# Editing a minibinder against a clostridial short-chain dehydrogenase

The binder covers a patch of helices, strands and loops that mixes acidic and aromatic side chains and includes the C-terminus of the target, a short-chain dehydrogenase from Clostridia.

Target sequence: MSKFEFGIIENFENDKWYSKYEPEKYNCVSVNDDTIDKIMEGYHDELAKIKTYFQTKSQEGRGIDYAGVTLIPPESLEGFLAVIKKANERLKDKELEDLVKKINEAKACGKHIICYGL

Starting binder, 86 residues: SEEERLLRAFEEALKSDEKKARGKEVYEKAAKIFGPRDPKLKELLEKAIEAIERGDPEAILKWAMAIGEHPKGYFMRNAARAFIRD

Here is the predicted structure of the unmutated complex.
């Protein structure tokens, strides 16, 4: 079953390409694809306002890459958290509760989240 | 070039029934989610799916690039890599 994975980059390296699939390194939590699809369907416009990077800091983007690696910088975590919390008011999904905790950990420490899409 | 690297990766991935099916699934899911919002984006996603089905890596690259350049396709900008991710 396909899933998205969200982890914390403890020591972010500005010149590094985060293209390798290694979710265990970042202590990722998983959210199944059906849940992510519902969030993308309902909150596409809100996600599109969130500044992110694709694989490396020099590739600026917006929102979450559906099939690639997204880096969510500390300054964008409040906005990302708000979208996830709003979606979970309706969905009431345990995996999203775990994602909220991960986002809050990253916010508190001022760190990047790495997201592996499908 | 980056395009040549992606083309070779698509050629290699298309040799695997599993990677081909995964790539097609990703594009089909994107079409379901985002196609109703924009008919032109839906058409581009369908063309990519058709290229995947016939095993045409140059066509896959062409349509993946067009999707990434579409104003509403930014969430799929790197979706061309879906086939080559382990």

The structures here are computed, so every effect on binding is a prediction rather than a measurement. Each variant is compared with the parent, the best design so far, and all edits are in the binder.

## 1. Arg37, Arg77, Ala79 and Arg85

This variant has glycine in place of Arg37, glutamine in place of Ala79, and glutamate in place of both Arg77 and Arg85. The arginines meet target Glu41 and His44, Phe54, and Glu5 and Tyr21, respectively; Ala79 hardly reaches the target.

Predicted binding is much weaker, with no reliable pose. Swapping positive for negative charge beside an acidic surface is a plausible cause.

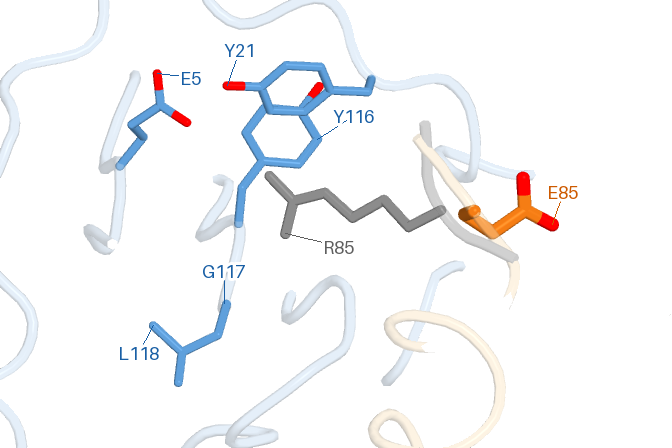
Glutamate in place of Arg85, overlaid on the parent's pose near Glu5 and Tyr21, with the old side chain gray, the new one orange and target residues blue. Throughout, dashed lines are the polar contacts of just the one model drawn; some don't hold up in repeat predictions, and the text doesn't count them.

## 2. Glu25, Lys29, Arg37 and Arg77

Here we have threonine in place of Glu25, asparagine in place of Lys29, serine in place of Arg37 and tyrosine in place of Arg77. Glu25 only grazes the target, while Lys29 forms salt bridges with target Asp33 and Asp37.

Predicted affinity decreases sharply, and the placement is uncertain. Asparagine cannot replace those salt bridges, though any of the edits could contribute.

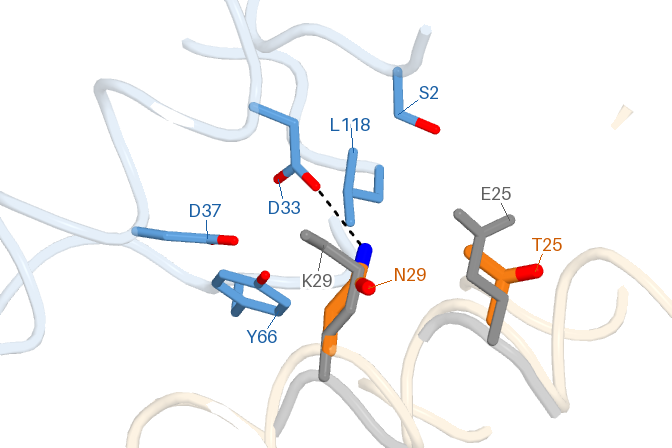
Asparagine in place of Lys29 and threonine in place of Glu25, with target Ser2, Asp33 and Asp37.

## 3. Ile33, Tyr74, Arg77 and Arg85

The edits are valine in place of Ile33, phenylalanine in place of Tyr74, isoleucine in place of Arg77 and glutamate in place of Arg85. Ile33 sits against target Asp37, Met40, Glu41 and Tyr66, and Tyr74 against target Ala48 and Arg62.

The set is predicted to be harmful and yields no dependable pose. The first two edits are conservative, so the lost arginines may matter more.

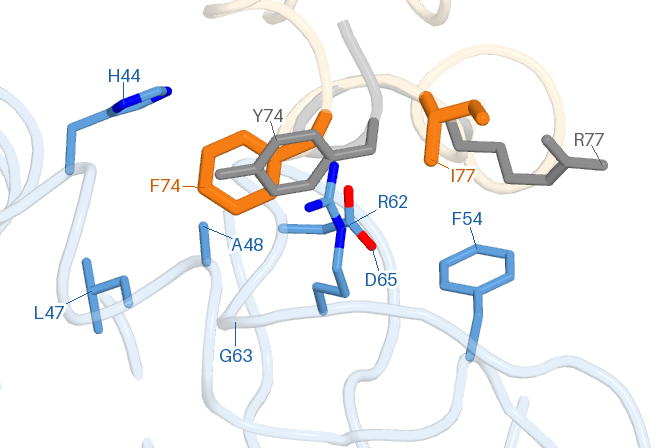
Phenylalanine in place of Tyr74 and isoleucine in place of Arg77, with target Ala48, Phe54 and Arg62.

## 4. Phe75

The only edit is serine in place of Phe75, a loop residue that leans on target His44 and makes a backbone-to-backbone hydrogen bond with target Tyr66.

Predicted binding is much stronger, and this becomes the parent. Serine keeps the backbone bond, binder Phe34 now reaches target Tyr66, and the backbone of binder Arg77 bonds to target Asp65. A small side chain probably lets the loop and neighboring helix settle more snugly.

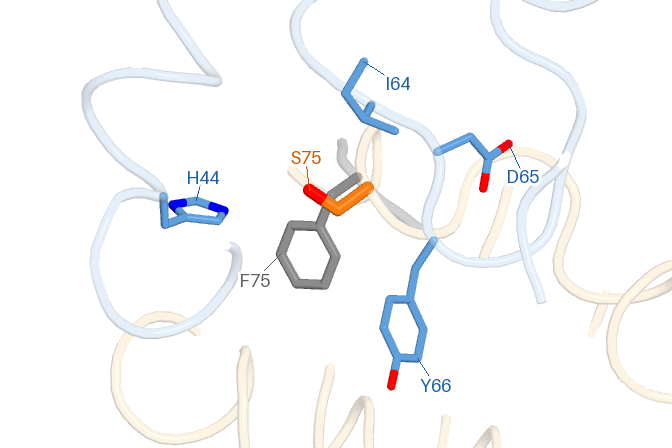
Serine in place of Phe75, with target His44, Asp65 and Tyr66.

## 5. Arg37, Ser75, Arg77 and Ala82

This variant puts histidine in place of Arg37, leucine in place of Ser75, lysine in place of Arg77 and valine in place of Ala82. Arg37 bonds to the backbone of target Glu41 and rests on His44; Ala82 brushes target Ala67.

Predicted affinity decreases greatly. Leucine and lysine preserve their predecessors' contacts, but histidine loses the Glu41 bond and only skims His44. Renewed bulk at position 75 may also hurt.

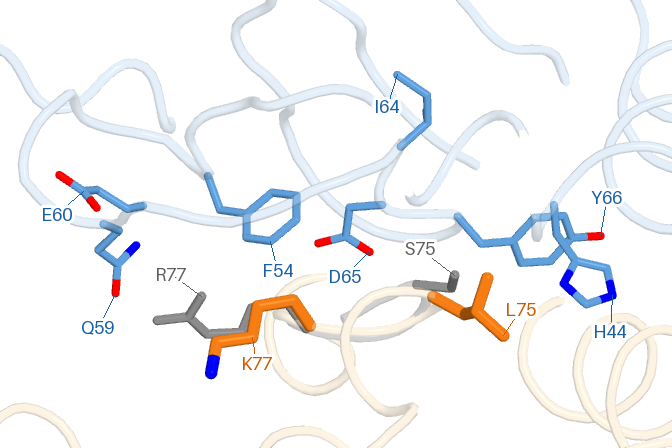
Leucine in place of Ser75 and lysine in place of Arg77, with target Phe54, Asp65 and Tyr66.

## 6. Val26, Ile33, Met76 and Asn78

Next come alanine in place of Val26, arginine in place of Ile33, isoleucine in place of Met76 and serine in place of Asn78. The first three all touch target Tyr66, and Asn78 hydrogen-bonds to target Gln55 and Asp65.

The combination is predicted to be very harmful, leaving the pose unresolved. It likely disrupts the hydrophobic cluster around Tyr66.

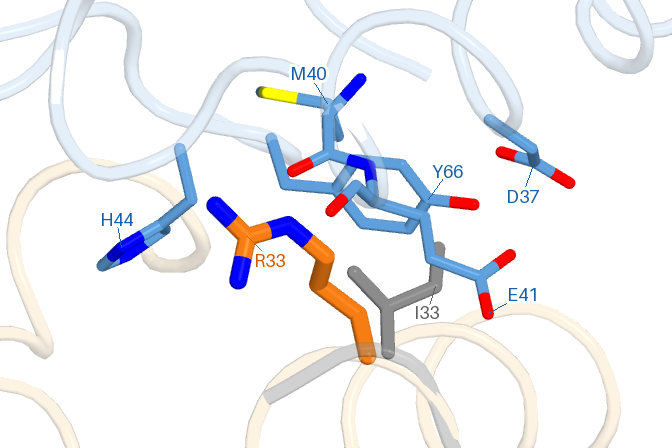
Arginine in place of Ile33, overlaid on the parent's pose near target Met40 and Tyr66.

## 7. Arg81

Consider tryptophan in place of Arg81. This helix residue bonds to the backbone of target Ala67 and Gly117 and lies against Gly68, Val69 and Tyr116.

On its own, the edit makes predicted binding much weaker. The ring occupies the same site and bonds to the backbone of target Ser19, but both original bonds disappear, as does the bond from binder Asn78 to target Gln55. In this parent, the packing apparently cannot repay those losses.

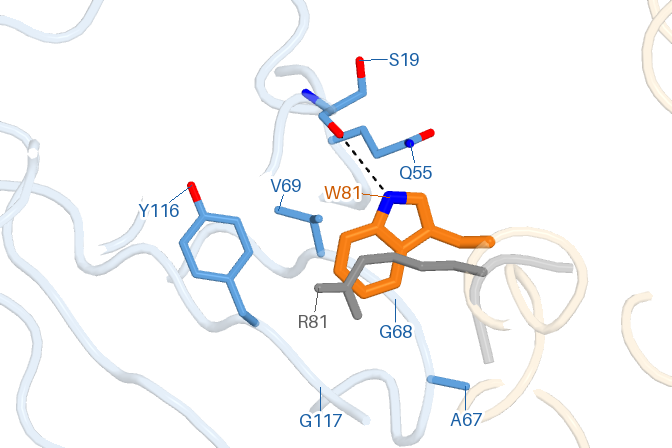
Tryptophan in place of Arg81, with target Ser19, Ala67, Tyr116 and Gly117.

## 8. Lys29, Tyr74, Met76 and Arg81

Now there is phenylalanine in place of Lys29, methionine in place of Tyr74, tryptophan in place of Met76 and isoleucine in place of Arg81. Tyr74 currently touches target Phe54, and Met76 touches target Tyr66 and Ala67.

Predicted affinity decreases steeply, and no convincing complex emerges. Nonpolar replacements cannot supply the salt bridges of Lys29 or the hydrogen bonds of Arg81, which may explain it.

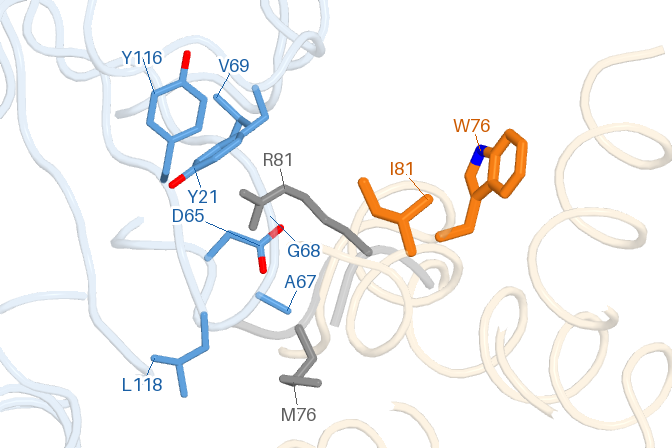
Isoleucine in place of Arg81 and tryptophan in place of Met76, overlaid on the parent's pose near target Ala67 and Tyr116.

## 9. Arg22

This variant has tyrosine in place of Arg22, a helix residue with no consistent target contact in the parent.

The edit is predicted to be strongly harmful. Tyrosine packs against target Leu118 and bonds to its backbone, but the binder shifts, and its Val26, Ala30 and Phe34 all leave target Tyr66. The peripheral gain seems to cost central packing.

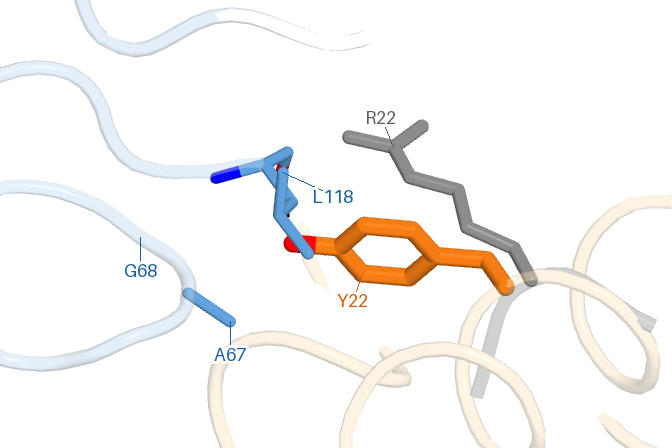
Tyrosine in place of Arg22 near target Leu118, with the old binder overlaid on the new pose.

## 10. Arg77

Here the edit is tyrosine in place of Arg77, which lies against target Phe54 while its backbone bonds to Asp65.

Predicted binding is far weaker, without a trustworthy pose. The site may need a flexible, positive side chain, which would suit the nearby target Glu60 and Asp65.

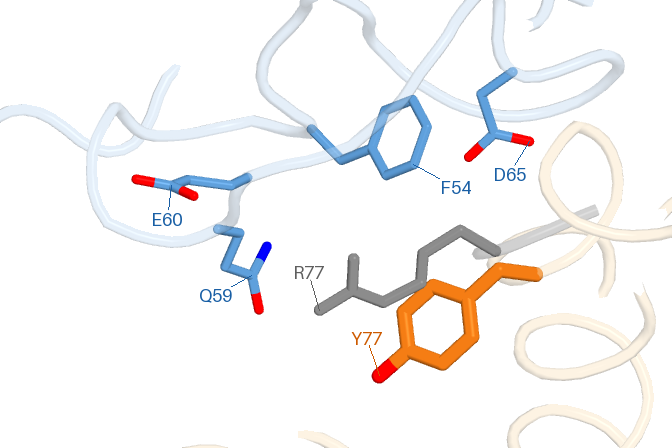
Tyrosine in place of Arg77, with target Phe54, Glu60 and Asp65.

## 11. Arg37 and Asn78

This pair is tryptophan in place of Arg37, which meets target Glu41 and His44, and histidine in place of Asn78, which bonds to target Gln55 and Asp65.

Predicted affinity decreases markedly. Histidine keeps both bonds and adds packing on target Phe54 and Gln55, while tryptophan retains only His44. Binder Phe34 loses target His44 and binder Arg81 loses its bond to target Ala67, so the larger rings may unsettle their neighbors.

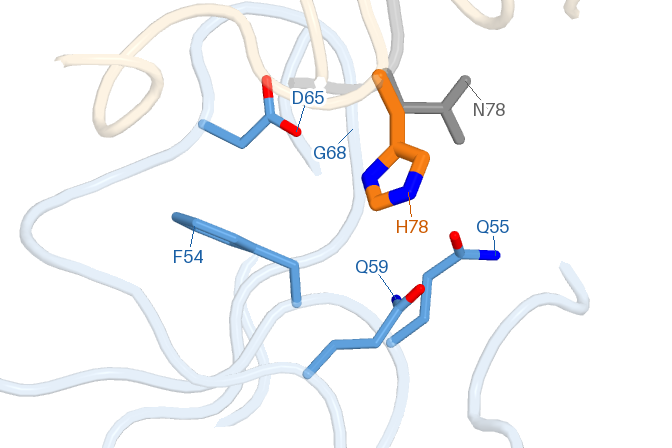
Histidine in place of Asn78, with target Phe54, Gln55 and Asp65.

## 12. Lys29, Ile33, Arg37 and Arg85

The edits are tyrosine in place of both Lys29 and Arg37, asparagine in place of Ile33 and phenylalanine in place of Arg85. The first three face the target's acidic helix; Arg85 pairs with target Glu5 and bonds to Tyr21, Gly117 and Leu118.

Together they are predicted to be very harmful, and the binder finds no clear position. Losing three positive charges and a hydrophobic contact could account for that.

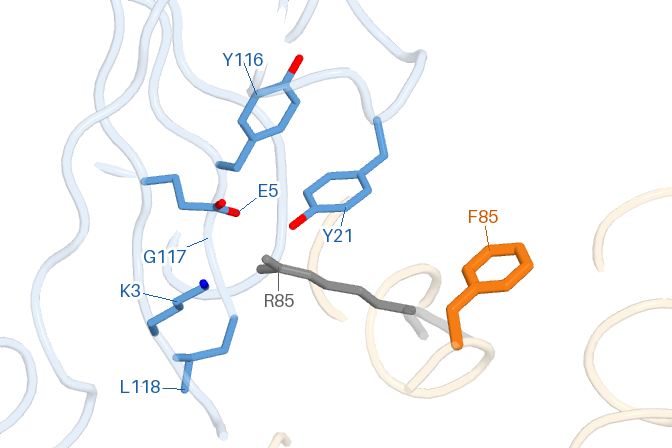
Phenylalanine in place of Arg85, overlaid on the parent's pose near target Glu5, Tyr21 and Leu118.

## 13. Ile33, Arg37, Tyr74 and Met76

This variant carries lysine in place of Ile33, phenylalanine in place of Arg37, isoleucine in place of Tyr74 and arginine in place of Met76. Ile33 and Met76 both pack against target Tyr66.

Predicted binding is much weaker, again with an uncertain pose. Two charges in that hydrophobic cluster are the likeliest problem.

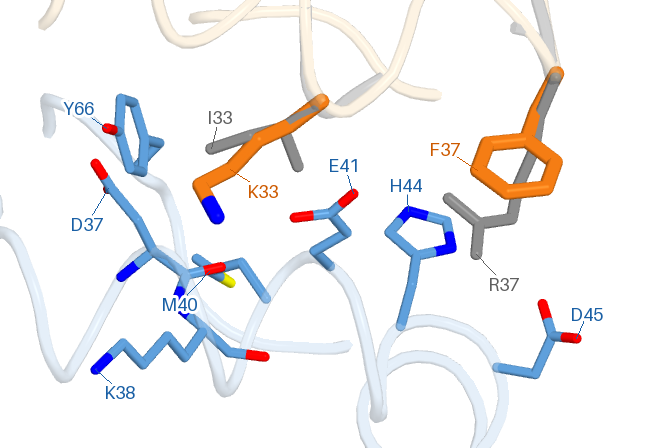
Lysine in place of Ile33 and phenylalanine in place of Arg37, overlaid on the parent's pose near target Met40, His44 and Tyr66.

## 14. Arg37, Arg77, Arg81 and Ala82

Here we have phenylalanine in place of Arg37, lysine in place of Arg77, tryptophan in place of Arg81 and threonine in place of Ala82. The arginines touch target His44, Phe54 and Tyr116, respectively, while Ala82 grazes target Ala67.

Predicted affinity increases, and all four edits carry forward. Phenylalanine keeps the His44 contact and lysine the Phe54 contact. Tryptophan covers more than in variant 7, adding target Tyr21 and Gly117, and threonine bonds to the backbone of target Ala67 and Leu118. Those bonds may replace what Arg81 provided, but no edit can be credited individually.

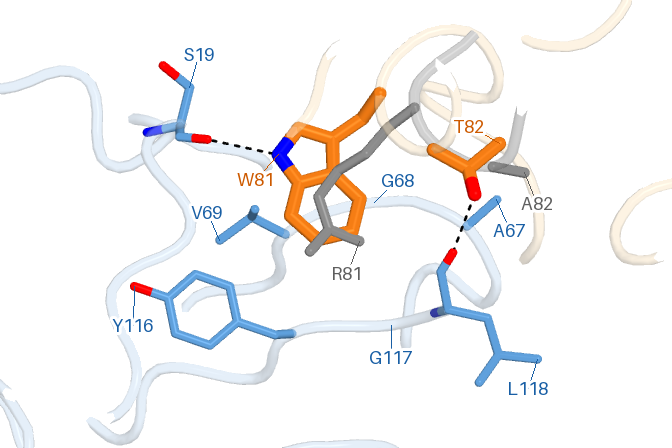
Tryptophan in place of Arg81 and threonine in place of Ala82, with target Ser19, Ala67 and Leu118.

## 15. Phe37, Tyr74, Ser75 and Ala79

This variant has arginine in place of Phe37, glycine in place of Tyr74, phenylalanine in place of Ser75 and isoleucine in place of Ala79. Phe37 rests on target His44, and Tyr74 spans target Phe54, Gly61 and Arg62.

Predicted binding is far weaker. Arginine gains a salt bridge with target Asp45, but glycine gives up most of the tyrosine's packing and binder Thr82 loses both bonds. Restoring Phe75 probably contributes, given variant 4.

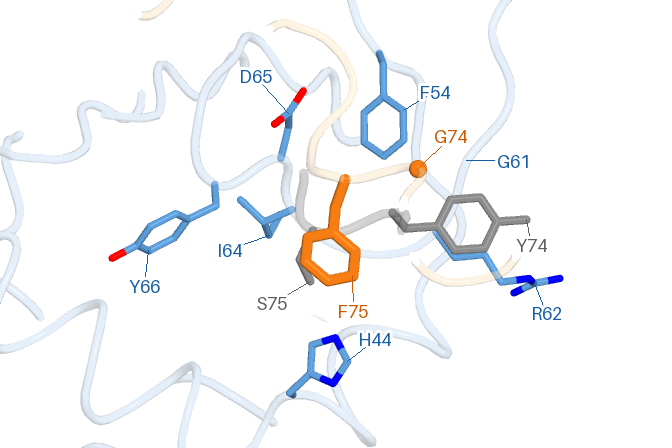
Phenylalanine in place of Ser75 and glycine in place of Tyr74, with target Phe54, Arg62 and Tyr66.

## 16. Lys29, Phe34, Ala79 and Arg85

The edits are leucine in place of Lys29, methionine in place of Phe34, glycine in place of Ala79 and serine in place of Arg85. Lys29 pairs with target Asp33 and Asp37, Phe34 touches target Met40 and Tyr66, and Arg85 bonds to the target's C-terminal backbone.

Predicted affinity decreases sharply, with no settled pose. Removing polar anchors at both ends of the patch is a reasonable explanation.

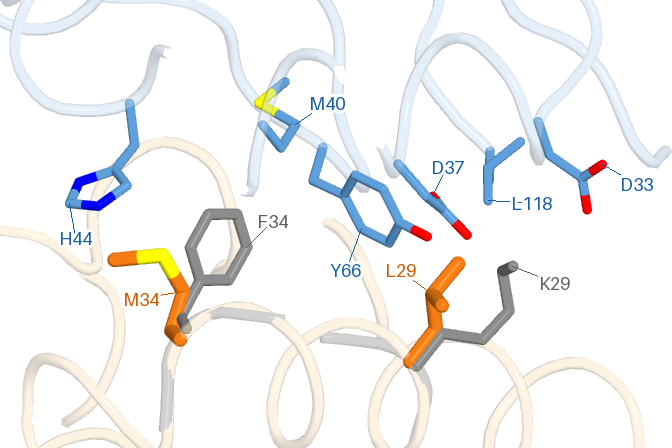
Leucine in place of Lys29 and methionine in place of Phe34, overlaid on the parent's pose near target Asp33, Asp37 and Met40.

## 17. Met76

Take phenylalanine in place of Met76, a loop residue lying against target Tyr66 and Ala67.

This is predicted to be very harmful. The ring keeps only Tyr66, and despite a few gains elsewhere, binder Trp81 loses target Ala67 and Gly117, and binder Arg85 loses its Gly117 bond. Flexible methionine probably fits where a rigid ring displaces its neighbors.

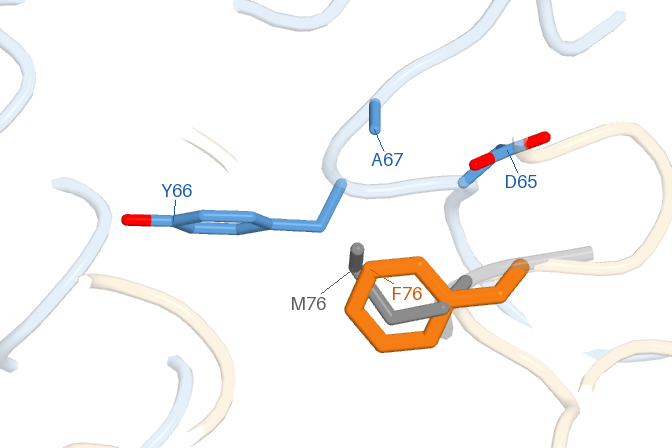
Phenylalanine in place of Met76, with target Tyr66 and Ala67.

## 18. Arg22, Phe37, Tyr74 and Arg85

This variant puts lysine in place of Arg22, isoleucine in place of Phe37, arginine in place of Tyr74 and glutamine in place of Arg85. In this parent, both arginines bond to the backbone of target Leu118, and Tyr74 touches target Arg62.

Predicted binding is much weaker, and the pose is unreliable. Repulsion from Arg62 and a looser hold on the C-terminus are both possible causes.

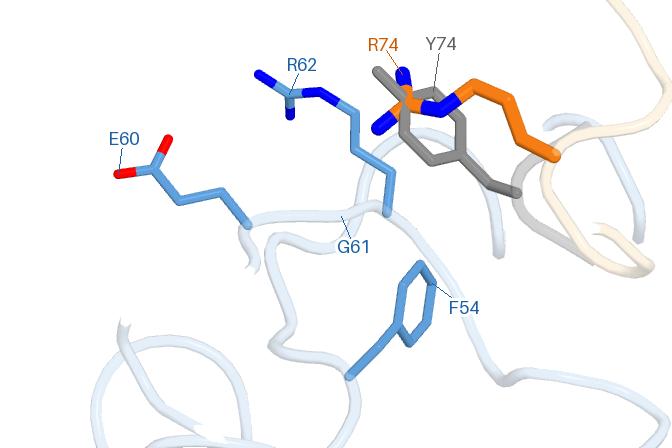
Arginine in place of Tyr74, with target Phe54 and Arg62.

## 19. Leu6 and Pro36

The edits are glutamine in place of Leu6, in the first helix, and lysine in place of Pro36, in the second. Neither original residue touches the target consistently.

The pair is predicted to be helpful and is kept. Glutamine bonds to target Gln55, while lysine just brushes target Glu41. Binder Glu2 and Glu3 now rest on target Trp17, and Glu2 bonds to target Ser19. Recruiting the first helix seems to outweigh some lost packing by binder Tyr74 and Trp81, though the edits are not tested separately.

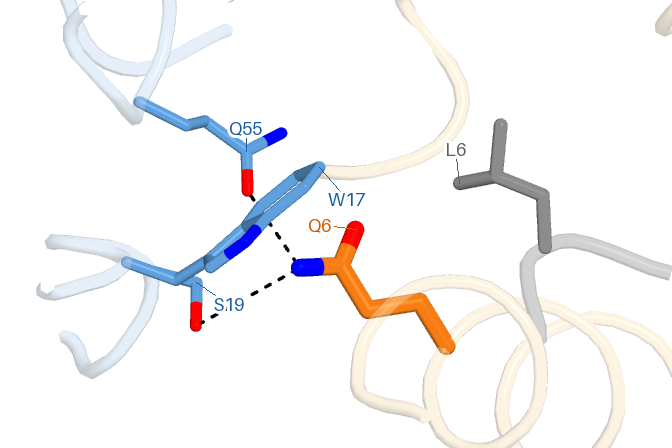
Glutamine in place of Leu6 near target Trp17, Ser19 and Gln55, with the old binder overlaid on the new pose.

## What this target wants

Variant 19 is the best design overall, with a confidently modeled interface and much stronger predicted binding than the start.

Final binder: SEEERQLRAFEEALKSDEKKARGKEVYEKAAKIFGKFDPKLKELLEKAIEAIERGDPEAILKWAMAIGEHPKGYSMKNAAWTFIRD

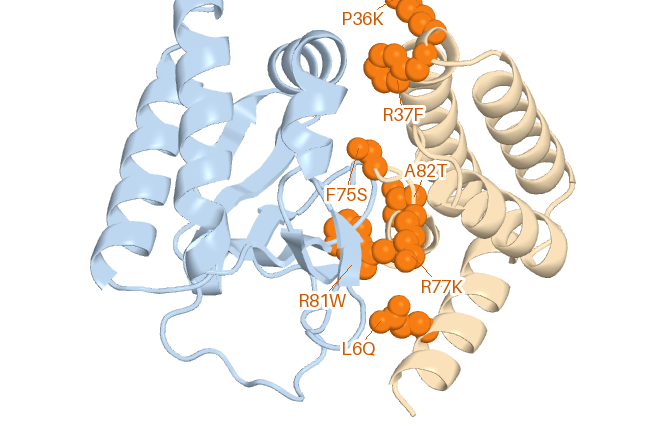
The final complex, with the target pale blue, the binder pale orange and side chains that differ from the start as orange spheres.

The predictions favor a hydrophobic cluster around target Tyr66, built from binder Val26, Ala30, Ile33, Phe34 and a flexible Met76. Beside it, they favor small Ser75, whose backbone bonds to Tyr66, with aromatic Phe37 and Tyr74 against target His44.

Around that center, the favored designs keep positive side chains: Lys29 for target Asp33 and Asp37, lysine or arginine at position 77 over target Phe54, and Arg85 at the target's C-terminus. Trp81 is favored only in the combination that includes Thr82, and polar residues on the first helix extend the interface to target Trp17, Ser19 and Gln55.

The clearest things to avoid are aromatic rings at binder positions 22, 75, 76 and 77, and Trp81 alone. Charges in the hydrophobic cluster and loss of Lys29 or Arg85 also look unfavorable in the predictions, though that evidence comes only from combined edits.